A lysine on one of the target's helices marked the binding site, lying beside a small nonpolar patch flanked by glutamates. The target was a DNA-binding helix-turn-helix protein from Leptospira weilii, possibly a single domain of it, and the binder was a nanobody. All structures and binding outcomes described here were predicted by computer, not measured.

Target sequence: MLETNKKNNINIAERFSVFFKATGITQEEFSKRIGASRSSISSWQRGRFGIPGSVIKTMEYEFNLNPVWLITGEGEMISQPEQNKERNERLGAEFRILQLLRKRPLLKLTVDDFLELDRDLSEEERGAIKAMLKSWKPVNTAK

Starting nanobody: DVQLQASGGGSVQAGGSLRLSCVASQNISDFAELGWYRQVPGSQRERVALIANKRITYAGSVEGRFTISRDNAKNSIYLQMNNLKPEDSAVYYCRAQTMHPYWGQGTQVTVSS

Structure prediction before any mutation:
């Protein structure tokens, strides 16, 4: 179990590095597009930490990364639009909305206010939406 | 646009050797993946050998007999094929990939019994 997880992280890290090279952009530019620190990117390339699912979804939206290829090595690195059109449209729409809210702080504040006022949302649903919205902080400079 | 020119195919008796070459129009160090594929008529194109970063992988049917290599100075990748078998007869294609795959035009390899 632990050896299998470590081997999977190393294999995923190698495929992530291949994908990052394929983008042809700098680590700084990739960091901005993905919303992750440069140190996180280096950590994923080395296999020290797993890549968060939210980051994988962002890479799928921004670059048409095939997540099955990243995790298993099967298939093509870049998804073809027709084969994954419906899934890519749904994932793209979700991340497009979140990126829009990041670019429009007044709109985000309005959405935050409505989340507190909507009596039909459960606390679990409200918490999930708030967590998703918090993940869209601009450029991470925590390091 | 990236152009790939494959060459080195031909006819050879079983047990013989051939060396395929593929020259790229751009610096091959810029590609995330470099590889050789083959196809017989009526079948899907199959991967034979791949270079990704520092790692090389081979299809099981050719491991130990084929060697992929690269020469960055010549913008070329190669496939050394030893101990050839009739089952290796196919059109061989080189491939180079960034966000999009680029394919060579193919070179025919024919191995006679």
């Amino acid at each position: 179990m632990l050896e299998t997880n470590k081997k999977n992280n190393i294999n995923i890290a190698e495929r992530f590095s291949v994908f990052f090279k394929a983008t042809g952009i700098t680590q700084e530019e990739f960091s901005k597009r993905i919303g992750a620190s440069r140190s996180s990117i280096s950590s994923w390339q080395r296999g020290r930490f797993g890549i968060p699912g939210s980051v994988i979804k962002t890479m799928e939206y921004e670059f048409n990364l095939n997540p099955v290829w990243l995790i298993t090595g099967e298939g093509e690195m870049i998804s073809q639009p027709e084969q994954n059109k419906e899934r890519n449209e749904r994932l793209g729409a979700e991340f497009r909305i979140l990126q829009l809210l990041r670019k429009r702080p007044l709109l985000k504040l309005t959405v935050d206010d409505f989340l507190e006022l909507d009596r039909d949302l459960s606390e679990e649903e409200r918490g999930a939406i708030k967590a998703m919205l918090k993940s869209w902080k601009p450029v991470n400079t925590a390091k | 646009d990236v152009q790939l020119q494959a060459s080195g195919g031909g006819s050879v008796q079983a047990g013989g050797s051939l060396r395929l070459s593929c020259v790229a129009s751009q610096n091959i160090s810029d590609f995330a993946e470099l590889g050789w594929y083959r196809q017989v008529p009526g079948s899907q194109r199959e991967r034979v050998a791949l270079i990704a970063n520092k790692r090389i992988t081979y299809a099981g049917s050719v491991e130990g007999r084929f060697t992929i290599s690269r020469d960055n100075a010549k913008n070329s990748i190669y496939l050394q094929m030893n101990n050839l078998k009739p089952e290796d007869s196919a059109v061989y294609y080189c491939r180079a990939q960034t966000m999009h795959p680029y394919w060579g035009q193919g070179t025919q390899v024919t191995v006679s019994s």

Numbering runs sequentially along each chain rather than by an antibody scheme, and residues are the nanobody's unless assigned to the target. The lysine, target K21, formed a backbone hydrogen bond with S29. A32 and M99 covered the patch around target A22, while R55 and R95 made salt bridges with target E14 and E76, respectively. Each round was built on and compared with the current lead, initially this starting design.

## Round 1: Three conservative exchanges

F31->L + R55->K + M99->L was predicted to destabilize the complex. M99 had rested against target A22, T23, F63 and I78, where branched leucine may fit less well than flexible methionine. The variant could not be placed reliably, so its contacts were unknown.

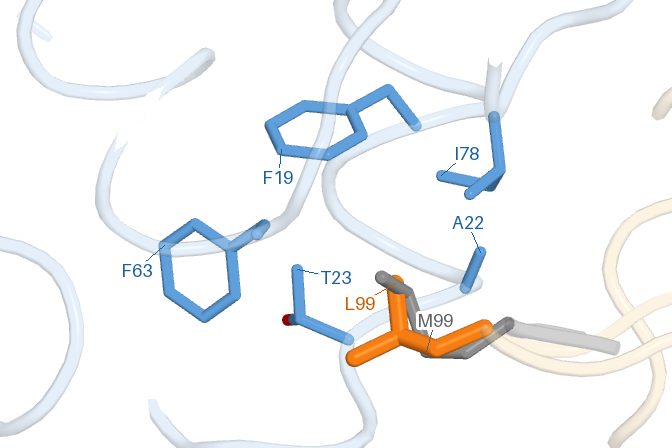
M99->L, with the old side chain in gray, the new one in orange, and target F19, A22, T23, F63 and I78 in blue. Here and below, any dashes link polar atoms that lie close in one sampled model; the discussion ignores those that don't recur across predictions.

## Round 2: CDR1 and a charge reversal

S29->Y + A32->T + E33->D + R95->E was expected to hurt badly. No dependable pose emerged. Replacing the arginine paired with target E76 by another acid plausibly turned attraction into repulsion, although the CDR1 mutations could have contributed.

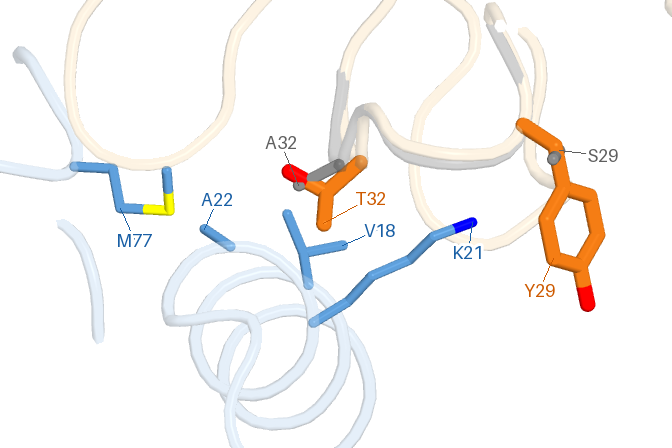
S29->Y and A32->T on the earlier pose, near target V18, K21, A22 and M77.

## Round 3: Threonine at position 56

The prediction for F31->L + R55->K + I56->T + M99->L was a less stable complex. I56 had made no lasting contact, and adding its mutation to those of round 1 left the binding mode unresolved.

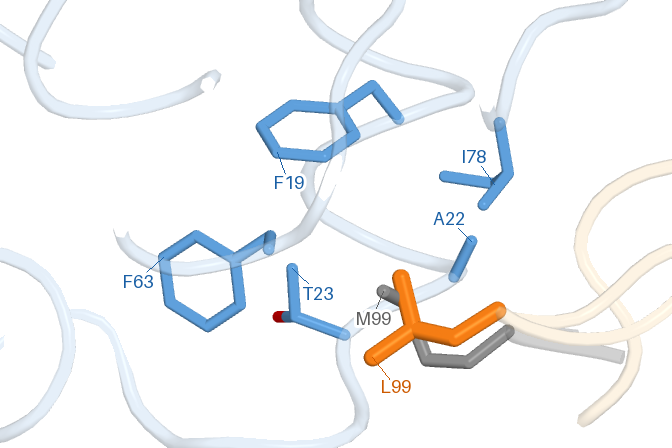
M99->L among target F19, A22, T23, F63 and I78.

## Round 4: Tryptophan at position 32

A32->W + R95->T + M99->S was predicted to destabilize the complex strongly. A32 had sat against target V18, K21 and A22, probably with little room for an indole. Threonine could not keep the R95 salt bridge, nor serine match methionine's reach. Without a credible pose, these explanations remained inferences.

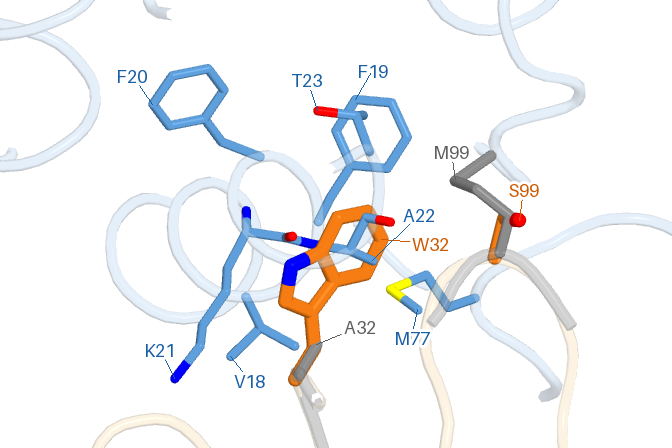
M99->S and A32->W overlaid on the earlier pose, with target V18, K21, A22 and T23.

## Round 5: Redistributing charge

A large loss of stability was predicted for E33->F + R95->N + T98->D. E33 had lain against target V18, and T98 had grazed target A22 and M77. The new contacts were uncertain, but losing the positive partner of target E76 was one likely cost.

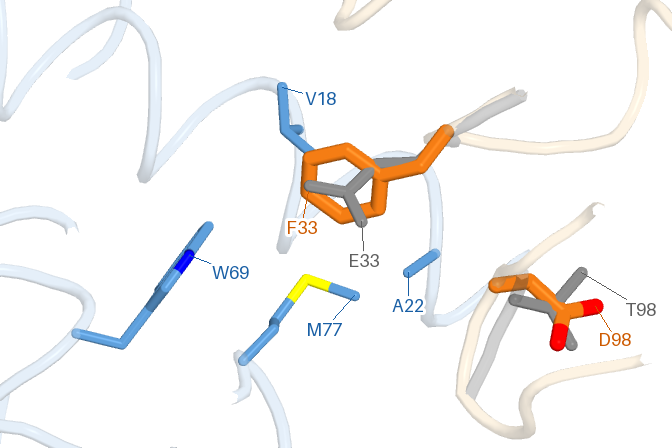
E33->F and T98->D on the earlier pose, beside target V18, A22, W69 and M77.

## Round 6: Changes in all three loops

F31->D + A32->S + N53->I + M99->Y was expected to hurt severely. N53 had touched target V18, adjoining the patch covered by A32 and M99. Hydroxyl groups at 32 and 99 may have suited that largely nonpolar surface poorly, though no reliable structure was available to confirm this.

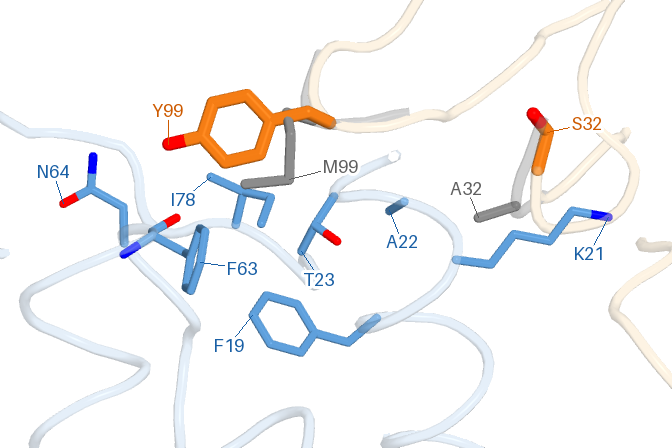
M99->Y and A32->S superposed on the earlier pose, with target K21, A22, T23, F63 and I78.

## Round 7: Proline in CDR1

S29->P + D30->N + R55->L was predicted to leave the complex much less stable. Its geometry was undetermined. Proline may have distorted the backbone that bonded to target K21, and leucine had no charge to offer target E14.

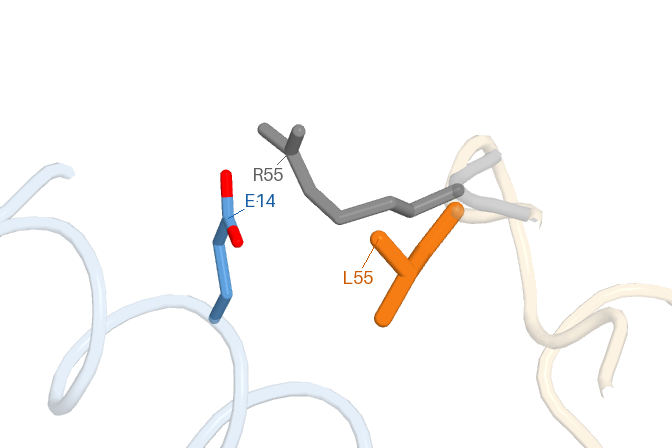
R55->L on the earlier pose, beside target E14.

## Round 8: Tyrosine at position 100

Marked destabilization was predicted for F31->L + I56->A + M99->L + H100->Y. The two leucines recurred from rounds 1 and 3, again without a settled pose. Neither I56 nor H100 had engaged the target steadily, so the contacts did not explain the larger penalty.

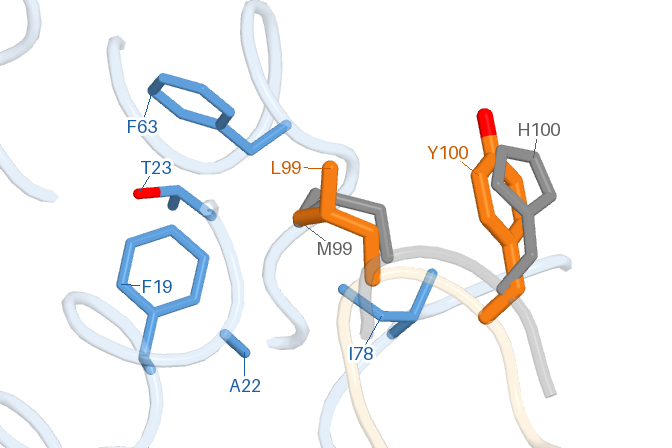
M99->L and H100->Y with target F19, A22, T23, F63 and I78.

## Round 9: Tyrosine at position 32

S29->P + A32->Y + N53->S + T98->I was expected to hurt considerably. All four original residues had bordered the target helix carrying V18, K21 and A22. The variant could not be positioned with confidence, like every earlier one that enlarged A32, which suggested tight space there.

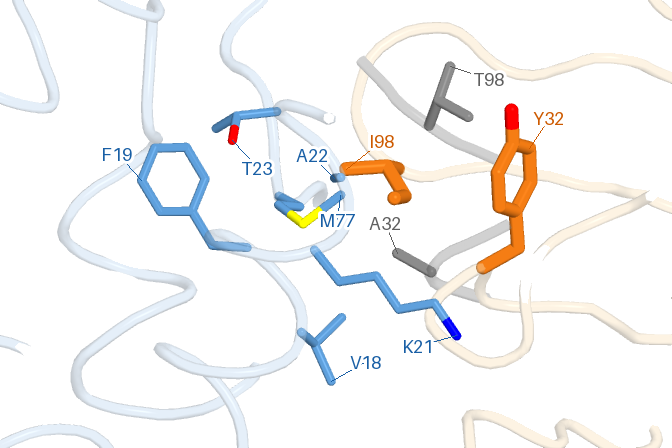
A32->Y and T98->I laid onto the earlier pose, with target V18, K21, A22 and M77.

## Round 10: Shorter CDR2 side chains

With S29->D + N53->S + R55->A + T98->V, predicted stability fell steeply. Shortening 53 and 55 together may have stripped CDR2 of its hold on both target V18 and E14, but the new contacts could not be established.

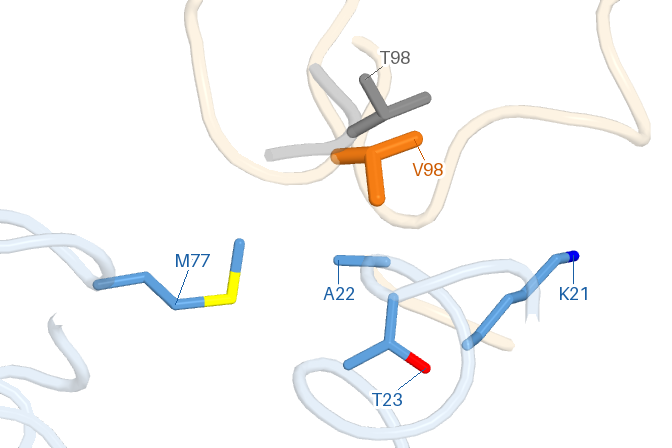
T98->V on the earlier pose, near target K21, A22, T23 and M77.

## Round 11: Isoleucine at position 99

F31->L + R55->K + I56->L + M99->I was predicted to destabilize the complex greatly. No trustworthy pose resulted. Isoleucine branches closer to the backbone than leucine and may have been an even poorer substitute for M99 against target F63 and I78, although this mutation was not isolated.

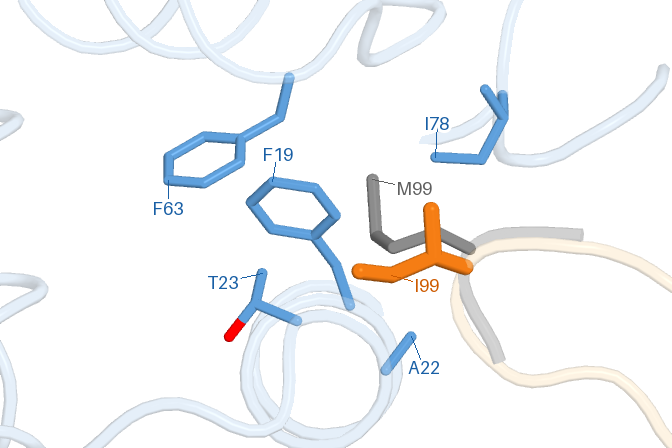
M99->I overlaid on the earlier pose, among target F19, A22, T23, F63 and I78.

## Round 12: Phenylalanine at position 52

F31->L + A52->F + Q97->M was expected to hurt a great deal. F31 had brushed target K21, A52 had skimmed target V18, and Q97 had leaned on target M77. A ring at 52 might have crowded the helix, though the modelled arrangement was too uncertain to tell.

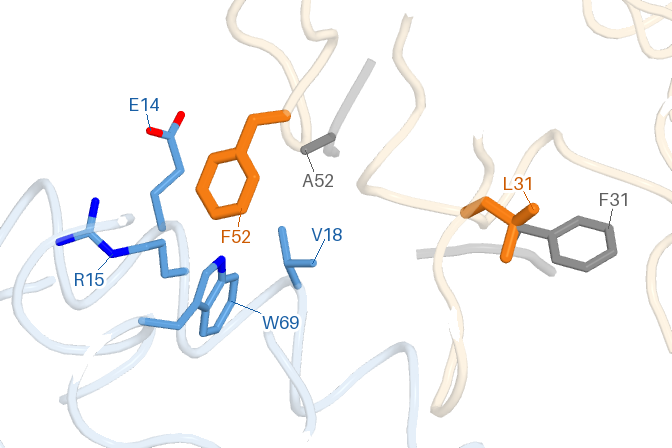
A52->F and F31->L with target E14, R15, V18 and W69.

## Round 13: Replacing two arginines

A far less stable complex was predicted for S29->V + R55->Q + R95->L + T98->A. Neutral side chains could sustain neither salt bridge, to target E14 or E76. That double loss was a plausible cause, but no firm pose showed what replaced them.

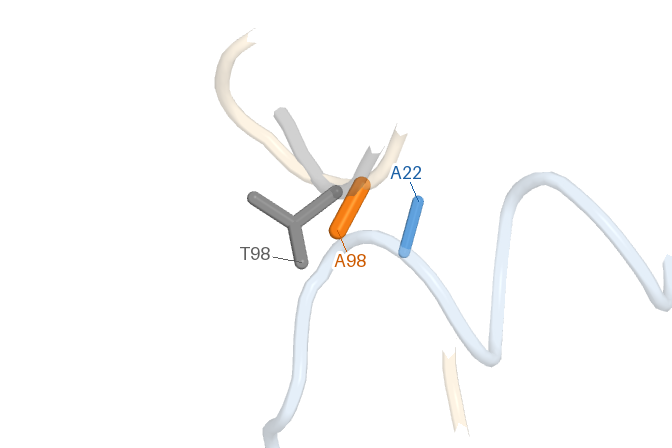
T98->A on the earlier pose, next to target A22.

## Round 14: Asparagines in CDR2 and CDR3

S29->D + R55->N + A59->F + T98->N was predicted to stabilize the complex, and the variant became the current lead. D29 kept the backbone hydrogen bond to target K21. N98 settled against target A22, which threonine had only grazed, while F59, like the alanine before it, made no steady contact.

N55 retained only a faint contact with target E14, and E33 loosened from target V18. The R55 salt bridge was therefore dispensable in this setting. Closer packing at 98 may have contributed to the gain, but no single mutation could be credited.

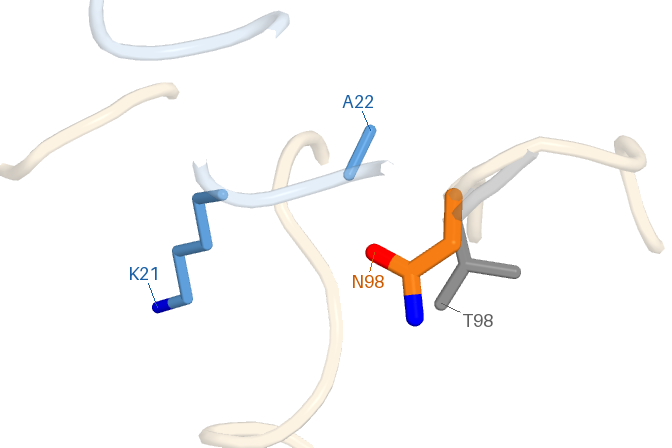
T98->N beside target K21 and A22.

## Round 15: Glycine at position 57

I28->V + D30->N + T57->G was predicted to leave stability essentially unchanged and was not carried forward. Position 28 stayed off the interface, N30 lost the aspartate's slight contact with target K21, and G57 just reached target N8 and I10. L50 and A52 gained packing against target I10, as did N55 against target E14, while A52 left target V18. These shifts apparently balanced out.

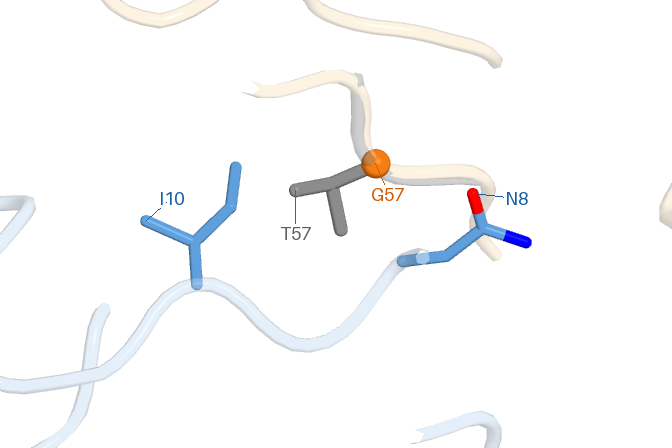
T57->G near target N8 and I10, with the old binder laid onto the new pose.

## Round 16: Isoleucine at position 53

D30->N + N53->I + T57->G was expected to help greatly, and all three mutations entered the current lead. Whereas N53 had met only target V18, I53 lay across target S17, V18 and K21 and formed a backbone hydrogen bond with target E14. N30 and G57 touched the target only lightly. Elsewhere, F31 gained a backbone hydrogen bond to target K21, framework R47 formed a salt bridge with target E74, and A52 moved from target V18 to E14.

Round 15 shared two of these mutations, which pointed to N53->I as the main contributor, although I28->V also differed. Isoleucine probably suited the valine and the aliphatic stem of the lysine. It had not, however, rescued the combination in round 6.

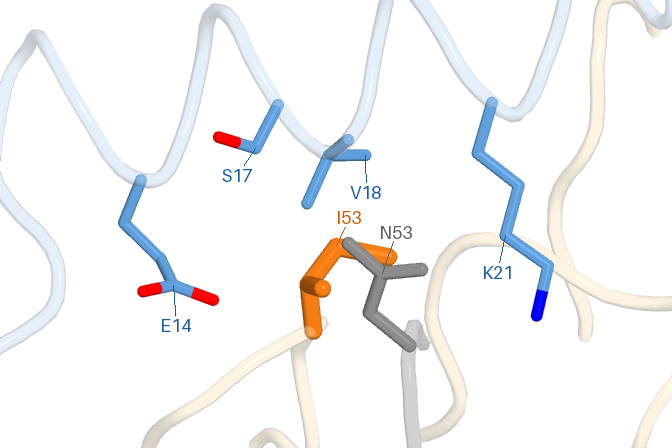
N53->I with target E14, S17, V18 and K21.

## Round 17: Tryptophan at position 31

N30->S + F31->W + I56->V was predicted to destabilize the complex sharply. N30 had been at the edge of target K21, and I56 at the edge of target N9 and I10. Replacing F31 may have disturbed the loop whose backbone bonded to target K21, but the variant's placement was unreliable.

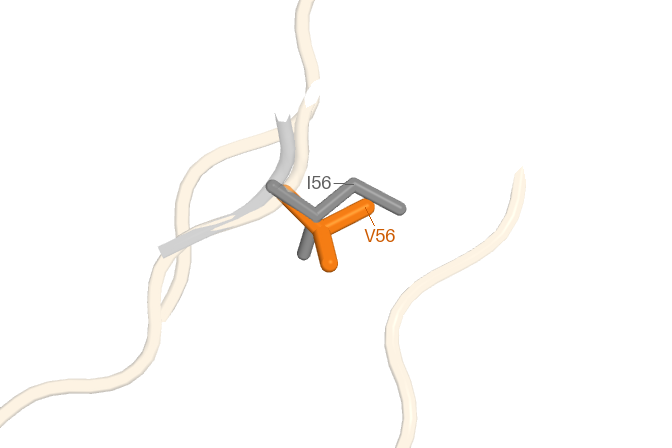
I56->V on the earlier pose, with no target residue close enough to be drawn.

## Round 18: Lysine at position 95

N30->I + E33->S + R95->K was expected to hurt substantially. N30 and E33 had made only glancing contacts, whereas R95 had paired with target E76. Lysine keeps the charge but lacks arginine's reach and forked hydrogen bonding, a possible explanation that no dependable pose could confirm.

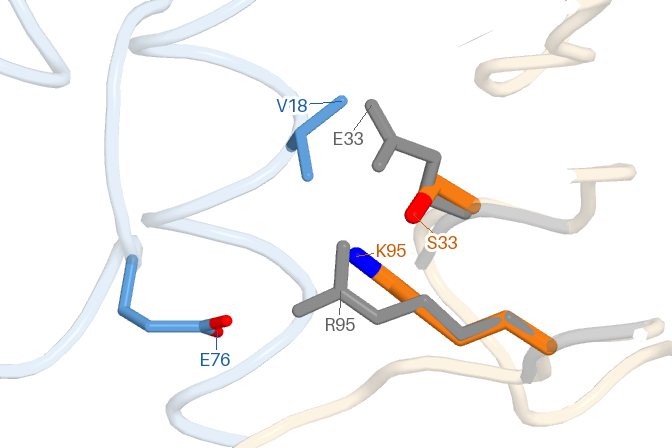
E33->S and R95->K on the earlier pose, with target V18 and E76.

## What the predictions favored

The best design came from round 16 and carried S29->D + D30->N + N53->I + R55->N + T57->G + A59->F + T98->N. It was predicted to form a far more stable complex than the starting nanobody, with moderate confidence in the modelled interface.

Final sequence: DVQLQASGGGSVQAGGSLRLSCVASQNIDNFAELGWYRQVPGSQRERVALIAIKNIGYFGSVEGRFTISRDNAKNSIYLQMNNLKPEDSAVYYCRAQNMHPYWGQGTQVTVSS

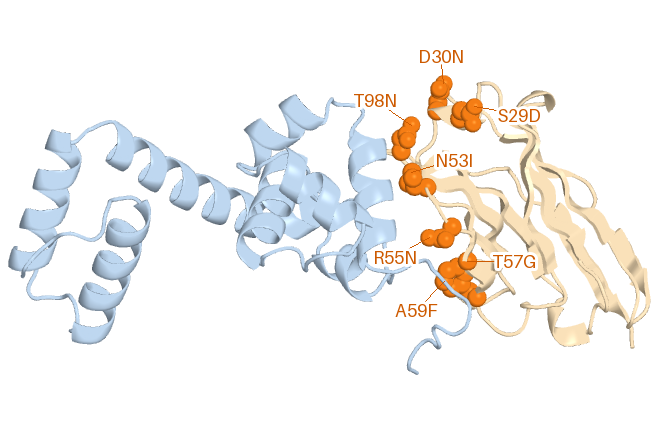
The whole final complex, with the target in pale blue, the nanobody in pale orange, and side chains that differ from the start as orange spheres.

The predictions favored close coverage of the target helix from E14 to T23. This meant a nonpolar isoleucine at 53, a small alanine at 32, a flexible methionine at 99, and backbone hydrogen bonds from D29 and F31 to target K21. Neutral amides served alongside them: in the final model, N55 hydrogen-bonded to target E14, Q97 rested on target M77, and N98 on target A22. Arginines at 47 and 95 complemented the target's acidic loop residues E74 and E76.

The predictions disfavored combinations that enlarged A32, put proline at 29, or replaced F31, R95 or M99, even conservatively. Because those mutations always came with others, they identified positions to treat cautiously rather than proven individual requirements.